The target was an HTH cro/C1-type domain-containing protein from an unclassified Sporosarcina.

Target sequence: MDIGKFLRQCRKDHGMKQEELAFALNINQSDVSKIERGEKYPALDIFRNWTVQTQAIDLGIAFLYGTEILNTLPDIINTMSTMVAGIIHLF

Starting nanobody, numbered sequentially along its chain: EVQLVESGGGLVQAGGSLRLSCAASGSFSLISVNRWYRQAPGKQRELVASIVLGRITFYVDSVKGRFTISRDNAENTLYLQMNSLKPEDTAVYYCWDFDVDGDLEKYWGQGTQVTVSS

Predicted structure:
């Protein structure tokens, strides 16, 4: 459950170069590289836009839900509904 | 490791309906994404529909209102109900499974042909 590995896979599967994605996200290519290597943690808005730009919003929803480990959240249904609603509004 | 087998393809006249099935060799994960893709001759494979956690559905614009993706966890089967079919829907349709709770592995079916005649 490595967020950097997940996001890199999204970019590669969509056929984007790091430069192209950095431009689309309005961040430096070095930040894209650091995020992918796990040296920098993306803010939530960067994560959302990354999945939008790589056409992987469905995967992003499942990744966020899965990586929170359902048994550790006090209200999984409310948390899931909030994450889905927030991500869906980006479309 | 999951094996996916599509069925239900065939020849149908425009305006008709068809239901595709994708049987999985194991249980779908609770934290999974399933997709249907299609590939027309000479074209790139394209996303058609997605279902997240067996519940949240997404569709490309060209199929909205005509196609419905669903999943039956008891039968271990993903479905694509296709209504109001058009000749441009002619393609090989592929089932796809992604297990978020594992090593981020993707699994493809071998495809089923859908041919829509005018």
């Amino acid at each position: 459950m490595d967020i950097g590995k997940f996001l890199r896979q999204c970019r590669k599967d969509h056929g984007m170069k790091q430069e192209e994605l950095a431009f689309a996200l309005n961040i430096n290519q070095s930040d894209v590289s650091k995020i992918e290597r796990g040296e920098k943690y993306p803010a939530l808005d960067i994560f959302r836009n990354w999945t939008v730009q790589t056409q992987a919003i469905d995967l992003g929803i499942a990744f966020l839900y899965g990586t929170e480990i359902l048994n550790t959240l006090p209200d999984i249904i409310n948390t899931m509904s909030t994450m889905v609603a927030g991500i869906i509004h980006l479309f | 490791e999951v094996q996916l087998v599509e069925s239900g393809g065939g020849l149908v006249q425009a305006g008709g309906s068809l239901r595709l099935s994708c049987a999985a060799s194991g249980s779908f994960s609770l934290i999974s994404v399933n997709r249907w893709y299609r590939q027309a001759p000479g074209k790139q494979r394209e996303l058609v529909a997605s279902i997240v956690l067996g519940r949240i559905t997404f569709y490309v614009d060209s199929v909205k209102g005509r196609f419905t993706i669903s999943r039956d966890n008891a039968e271990n089967t993903l479905y694509l109900q296709m209504n109001s079919l058009k000749p441009e829907d002619t393609a090989v349709y592929y089932c796809w499974d992604f297990d978020v709770d594992g090593d981020l592995e993707k699994y493809w079916g071998q495809g089923t042909q859908v041919t829509v005649s005018s």

All structures and binding effects here are model predictions, and experiments might show otherwise.

## Variant 1: L30R

The L30R variant was predicted to bind more strongly than the starting design and was kept. The start had no reliable pose, whereas CDR1 Arg30 now grazed target Tyr65. So light a contact hardly explained the gain.

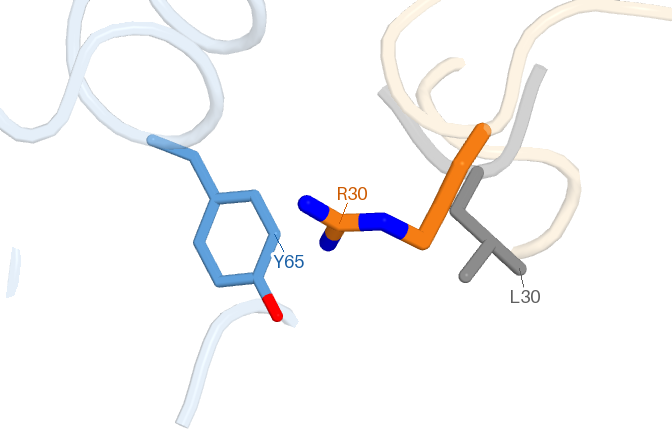
L30R near target Tyr65, with the old side chain gray, the new one orange and target residues blue. The close-ups each come from a single predicted structure, whose polar contacts are dashed; the text counts only contacts that most of the models share.

## Variant 2: V52R+F98I

With V52R+F98I, predicted affinity fell far below that of the best design so far. CDR2 Val52 had rested against target Asp58, Ile61 and Ala62, and CDR3 Phe98 against target Leu59. The variant could not be placed reliably, and either mutation might have been responsible.

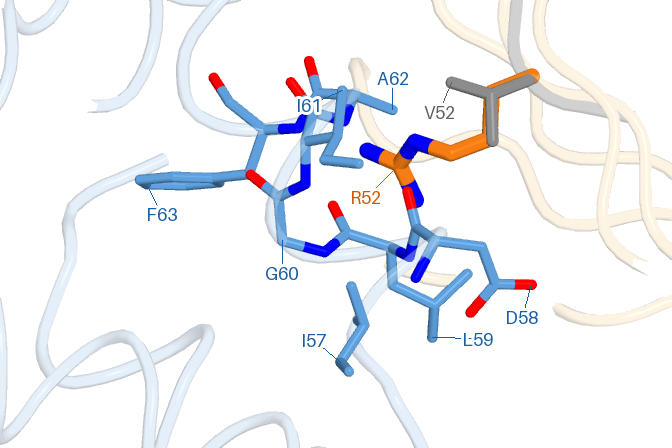
V52R overlaid on the earlier pose, near target Asp58, Ile61 and Ala62.

## Variant 3: V52N

What V52N did to modelled binding was weaken it greatly. No dependable pose remained. Asparagine is near valine in size but polar, suggesting that the patch around target Ile61 and Ala62 preferred a nonpolar partner.

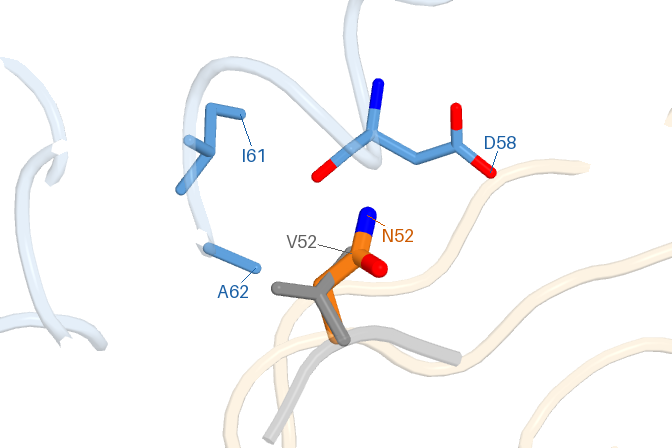
V52N overlaid on the earlier pose, near target Asp58, Ile61 and Ala62.

## Variant 4: V52F+L104V

The V52F+L104V variant was expected to bind less strongly than the best design so far. CDR3 Leu104 had touched target Met1 and Phe6, but the pose became uncertain. Phenylalanine may have been too bulky for binder position 52, though its effect was not isolated.

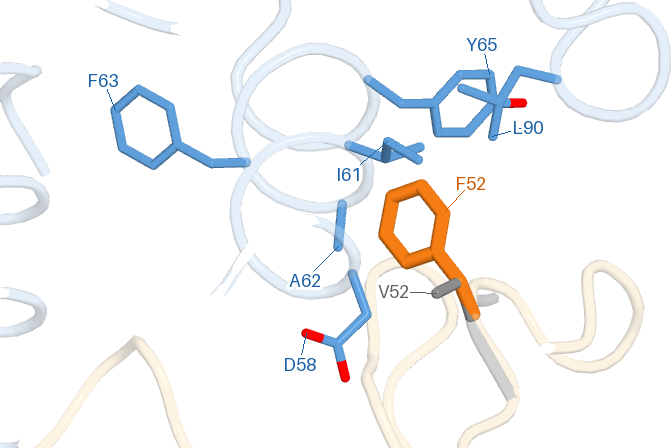
V52F overlaid on the earlier pose, near target Asp58, Ile61 and Ala62.

## Variant 5: R35G

With R35G, computed affinity fell. CDR1 Arg35 had formed a salt bridge with target Asp58 and a hydrogen bond to the backbone of target Gln55. Glycine has no side chain to supply either, which probably explained why no clear pose emerged.

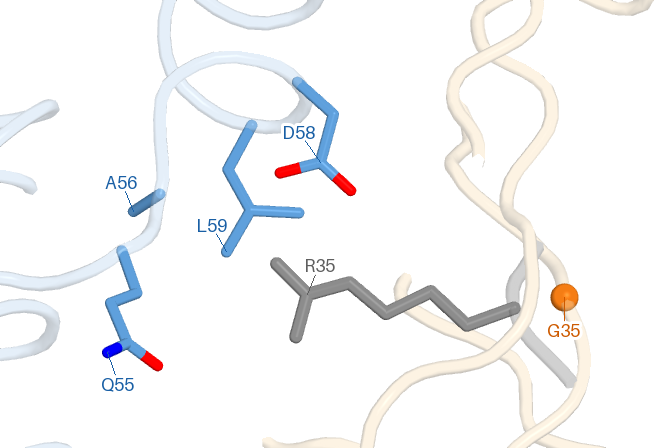
R35G overlaid on the earlier pose, near target Gln55 and Asp58.

## Variant 6: K106S

K106S greatly strengthened predicted binding and was carried forward. In CDR3, lysine's salt bridge with target Asp13 gave way to serine's hydrogen bonds with both Gln9 and Asp13. The shorter side chain may have let the loop sit closer to that helix.

The pose also shifted. Binder Arg30, Ile31 and Leu47 met target Leu70, Thr67 and Phe91, respectively, while binder Val33, Leu53 and Phe98 left target Asp58, Tyr65 and Leu59.

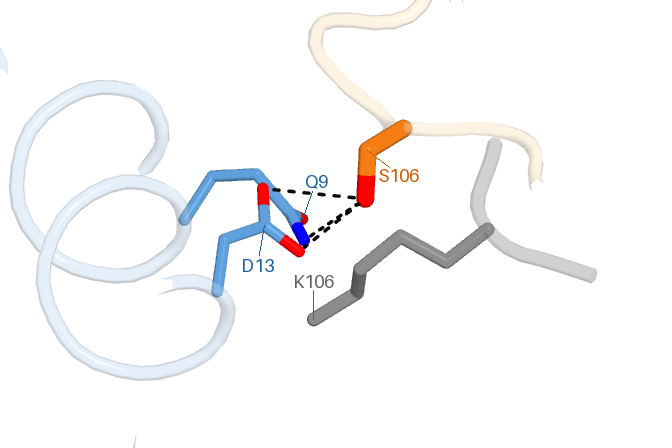
K106S beside target Gln9 and Asp13.

## Variant 7: R55I+V100I

The R55I+V100I variant was predicted to bind more strongly and became the best design so far. CDR3 Ile100 kept valine's contacts with target Ala62 and Phe63 and added Phe6, perhaps filling that hydrophobic patch better. CDR2 position 55 lost a glancing contact with target Ile77, and binder Ile31 moved from target Thr67 to Leu70. Neither mutation was tested alone.

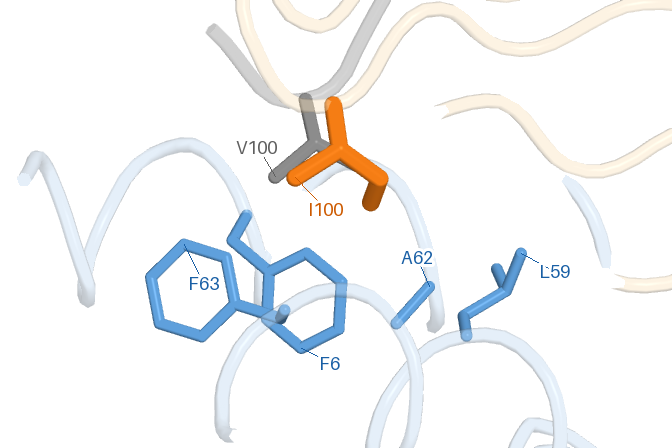
V100I among target Phe6, Leu59, Ala62 and Phe63.

## Variant 8: V52A

With V52A, modelled affinity held about steady, and valine stayed. Binder Ala52 lost target Ala62 and only brushed Asp58, while binder Trp96 and Trp108 gained possibly compensating contacts with target Asp13. A small nonpolar residue seemed sufficient at position 52.

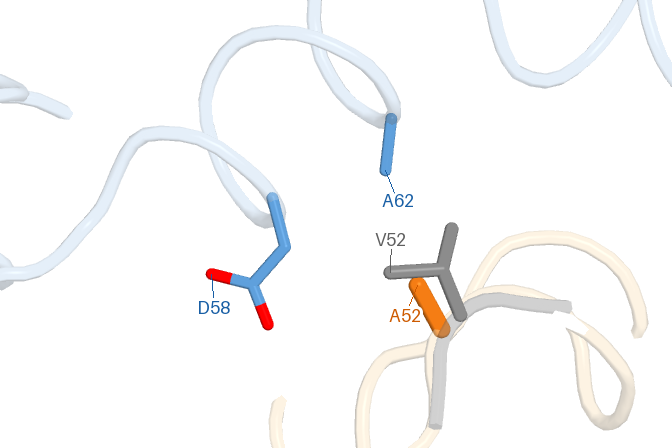
V52A beside target Asp58 and Ala62.

## Variant 9: S50A+S106L

What S50A+S106L did to predicted binding was weaken it. CDR2 position 50 lost its hydrogen bond to target Asp58, and binder Leu106 lay against target Gln9 and Asp13 without serine's hydrogen bonds. These polar sites apparently preferred hydroxyl groups, although the two losses could not be separated. New bonds from binder Arg35, Tyr37 and Trp96 to target Asp13 did not make up the difference.

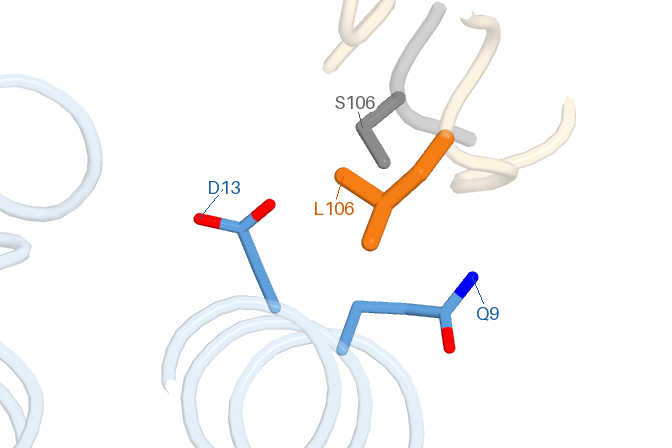
S106L beside target Gln9 and Asp13.

## Variant 10: L104N

The L104N variant was computed to bind less strongly than the best design so far. Binder Asn104 still touched target Lys5 and added Met1, but neighbouring binder Glu105 lost its salt bridge to Lys5. That loss may have outweighed the extra packing.

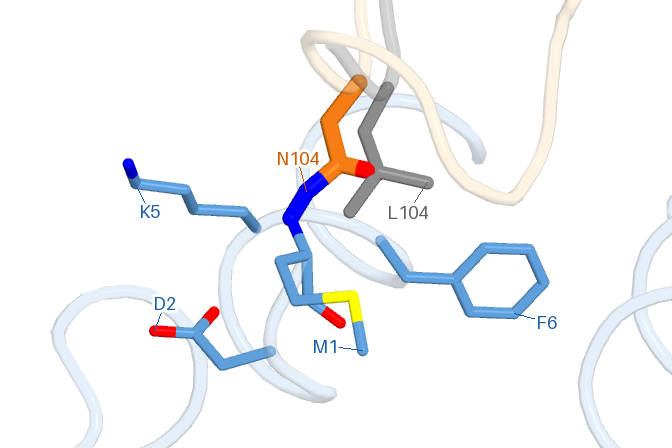
L104N near target Met1, Asp2, Lys5 and Phe6.

## Variant 11: S50L+I56K

With S50L+I56K, predicted affinity dropped sharply. The pose shifted, and binder position 50 traded its hydrogen bond to target Asp58 for packing against Ile77. CDR2 position 56, formerly grazing target Ile69, now hydrogen-bonded to the Asn71 backbone. CDR1 lost contacts with target Gly66 and Leu70, a plausible part of the cost.

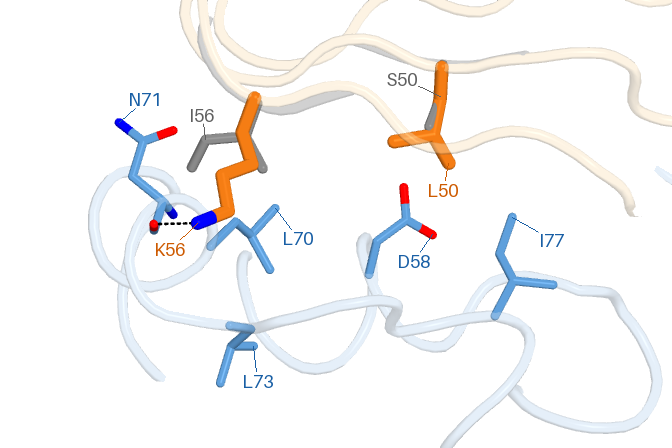
S50L+I56K near target Asp58, Asn71 and Ile77, with the old binder overlaid on the new pose.

## Variant 12: I56Q+F58Y

I56Q+F58Y weakened modelled binding. In CDR2, Gln56 made no lasting contact, and Tyr58 kept target Asp58 but lost Ile61. Both mutations added polarity near target isoleucines, which may have been unfavorable. Binder Val33, Arg35 and Ser50 also lost packing around target Asp58 and Leu59, although contacts formed elsewhere.

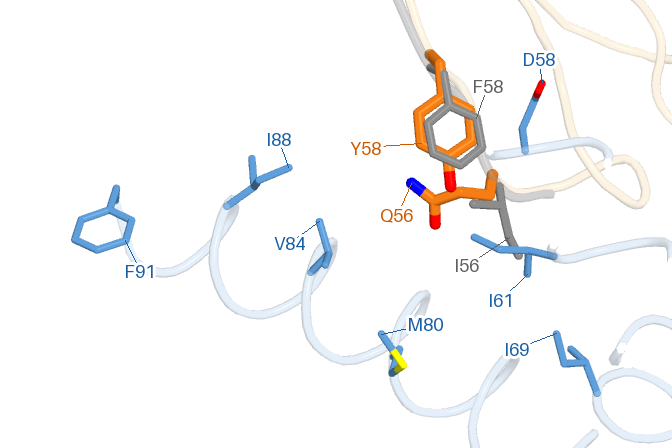
I56Q+F58Y near target Asp58, Ile61 and Ile69.

## Variant 13: S50W+F98T

The S50W+F98T variant was expected to bind far less strongly than the best design so far. It had no reliable pose. The mutations removed both the serine bonded to target Asp58 and the ring lying against target Phe6 and Gln9, and either loss could have mattered.

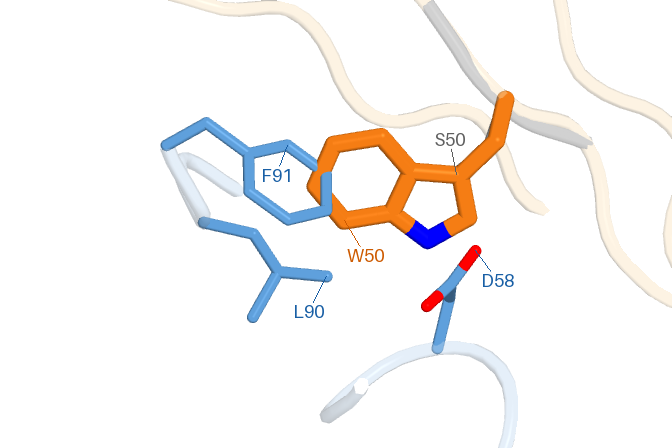
S50W overlaid on the earlier pose, near target Asp58, Leu90 and Phe91.

## Variant 14: R35V+V52W

With R35V+V52W, computed affinity fell steeply. No convincing pose remained. Binder Val35 could not replace arginine's salt bridge to target Asp58, and Trp52 probably crowded a site that had accepted only valine and alanine.

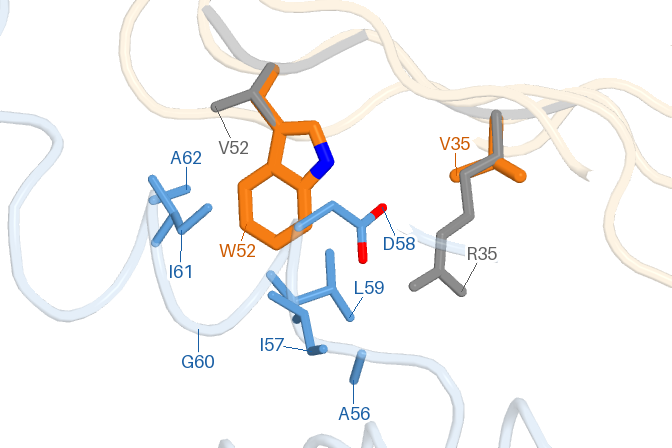
R35V+V52W overlaid on the earlier pose, near target Asp58, Leu59 and Ala62.

## Variant 15: W96L+L104V

What W96L+L104V did to predicted binding was strengthen it, and both mutations were kept. In CDR3, Trp96 had leaned on target Asp13 and Leu59, whereas Leu96 only skimmed Asp13. Binder Val104 exchanged leucine's packing against target Lys5 for a backbone hydrogen bond and reached Phe6 and Gln9, while binder Asp103 gained a salt bridge to Lys5. The loop may have fitted this helix better, but neither mutation could be credited alone.

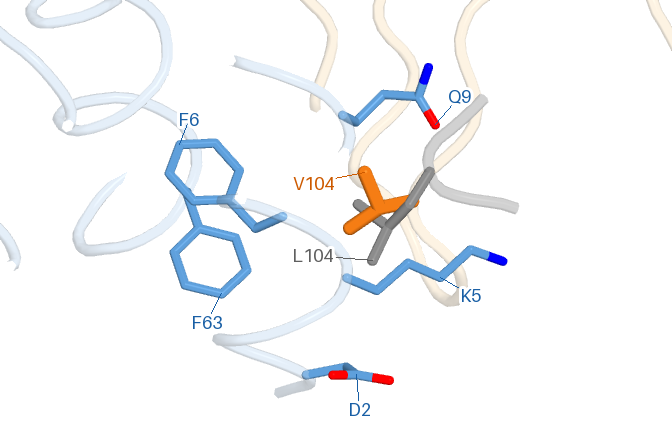
L104V near target Lys5, Phe6 and Gln9.

## Variant 16: T57P+G102N

The T57P+G102N variant was predicted to bind more strongly and was carried forward. Neither CDR2 position 57 nor CDR3 position 102 made steady contact with the target before or after, so contacts did not explain the gain.

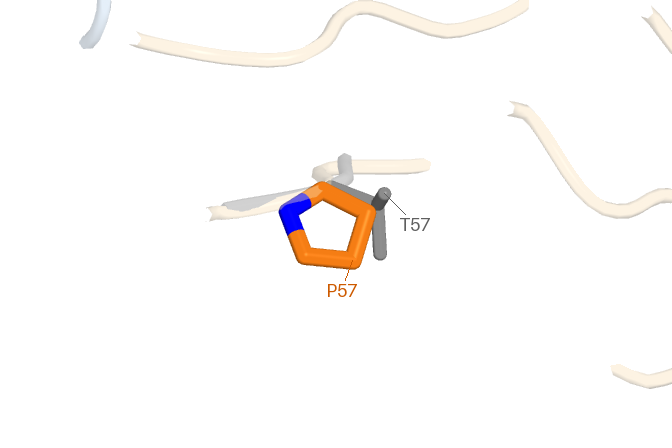
T57P, with no target residue close enough to draw.

## Variant 17: R30K+F98G

With R30K+F98G, modelled affinity fell far below that of the best design so far. Binder Lys30 preserved arginine's contact with target Leu70, but Gly98 lost the ring's packing against target Phe6, Gln9 and Leu59. The missing ring was the likelier cause, though its effect was not isolated.

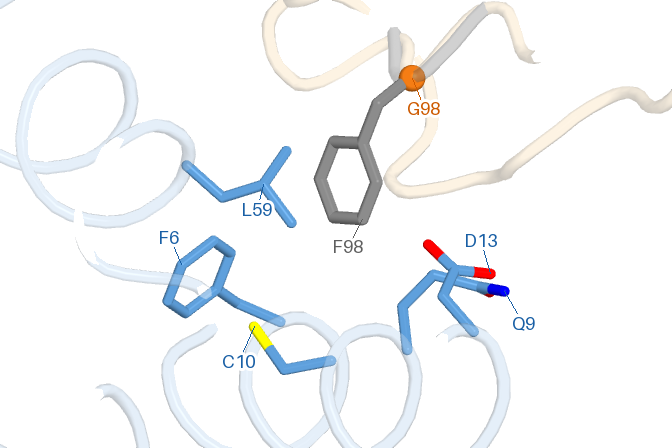
F98G near target Phe6, Gln9 and Leu59.

## What the predictions favored

The best design overall carried L30R+R55I+T57P+W96L+V100I+G102N+L104V+K106S. It had a confidently modelled interface and was predicted to bind far more strongly than the start.

Final sequence: EVQLVESGGGLVQAGGSLRLSCAASGSFSRISVNRWYRQAPGKQRELVASIVLGIIPFYVDSVKGRFTISRDNAENTLYLQMNSLKPEDTAVYYCLDFDIDNDVESYWGQGTQVTVSS

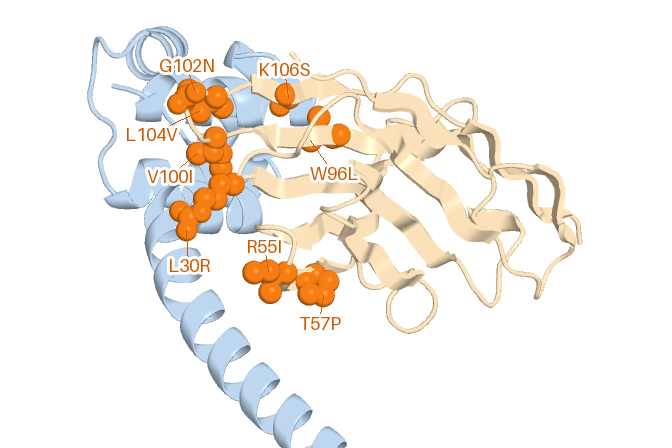
The final complex, with the target pale blue, the binder pale orange and side chains that differ from the start as orange spheres.

Around target Asp58, the predictions favored a salt bridge from binder Arg35, a hydrogen bond from Ser50, packing from Phe58 and a small nonpolar residue at position 52. The target's hydrophobic patch of Phe6, Leu59, Ala62 and Phe63 suited the binder's aromatic Phe98 and branched Ile100 and Val104. Binder Arg30, Ile31 and Leu53 covered the area around target Leu70. Target Lys5 paired with the binder's acidic Asp103 and Glu105, while target Gln9 and Asp13 favored a small hydrogen-bonding residue at binder position 106.

The predictions disfavored removing binder Arg35 or placing asparagine at 52 or 104. Bulky residues at 52, more polar residues at 56 and 58, and replacements of Ser50 or Phe98 also appeared worth avoiding, though that evidence came only from paired mutations.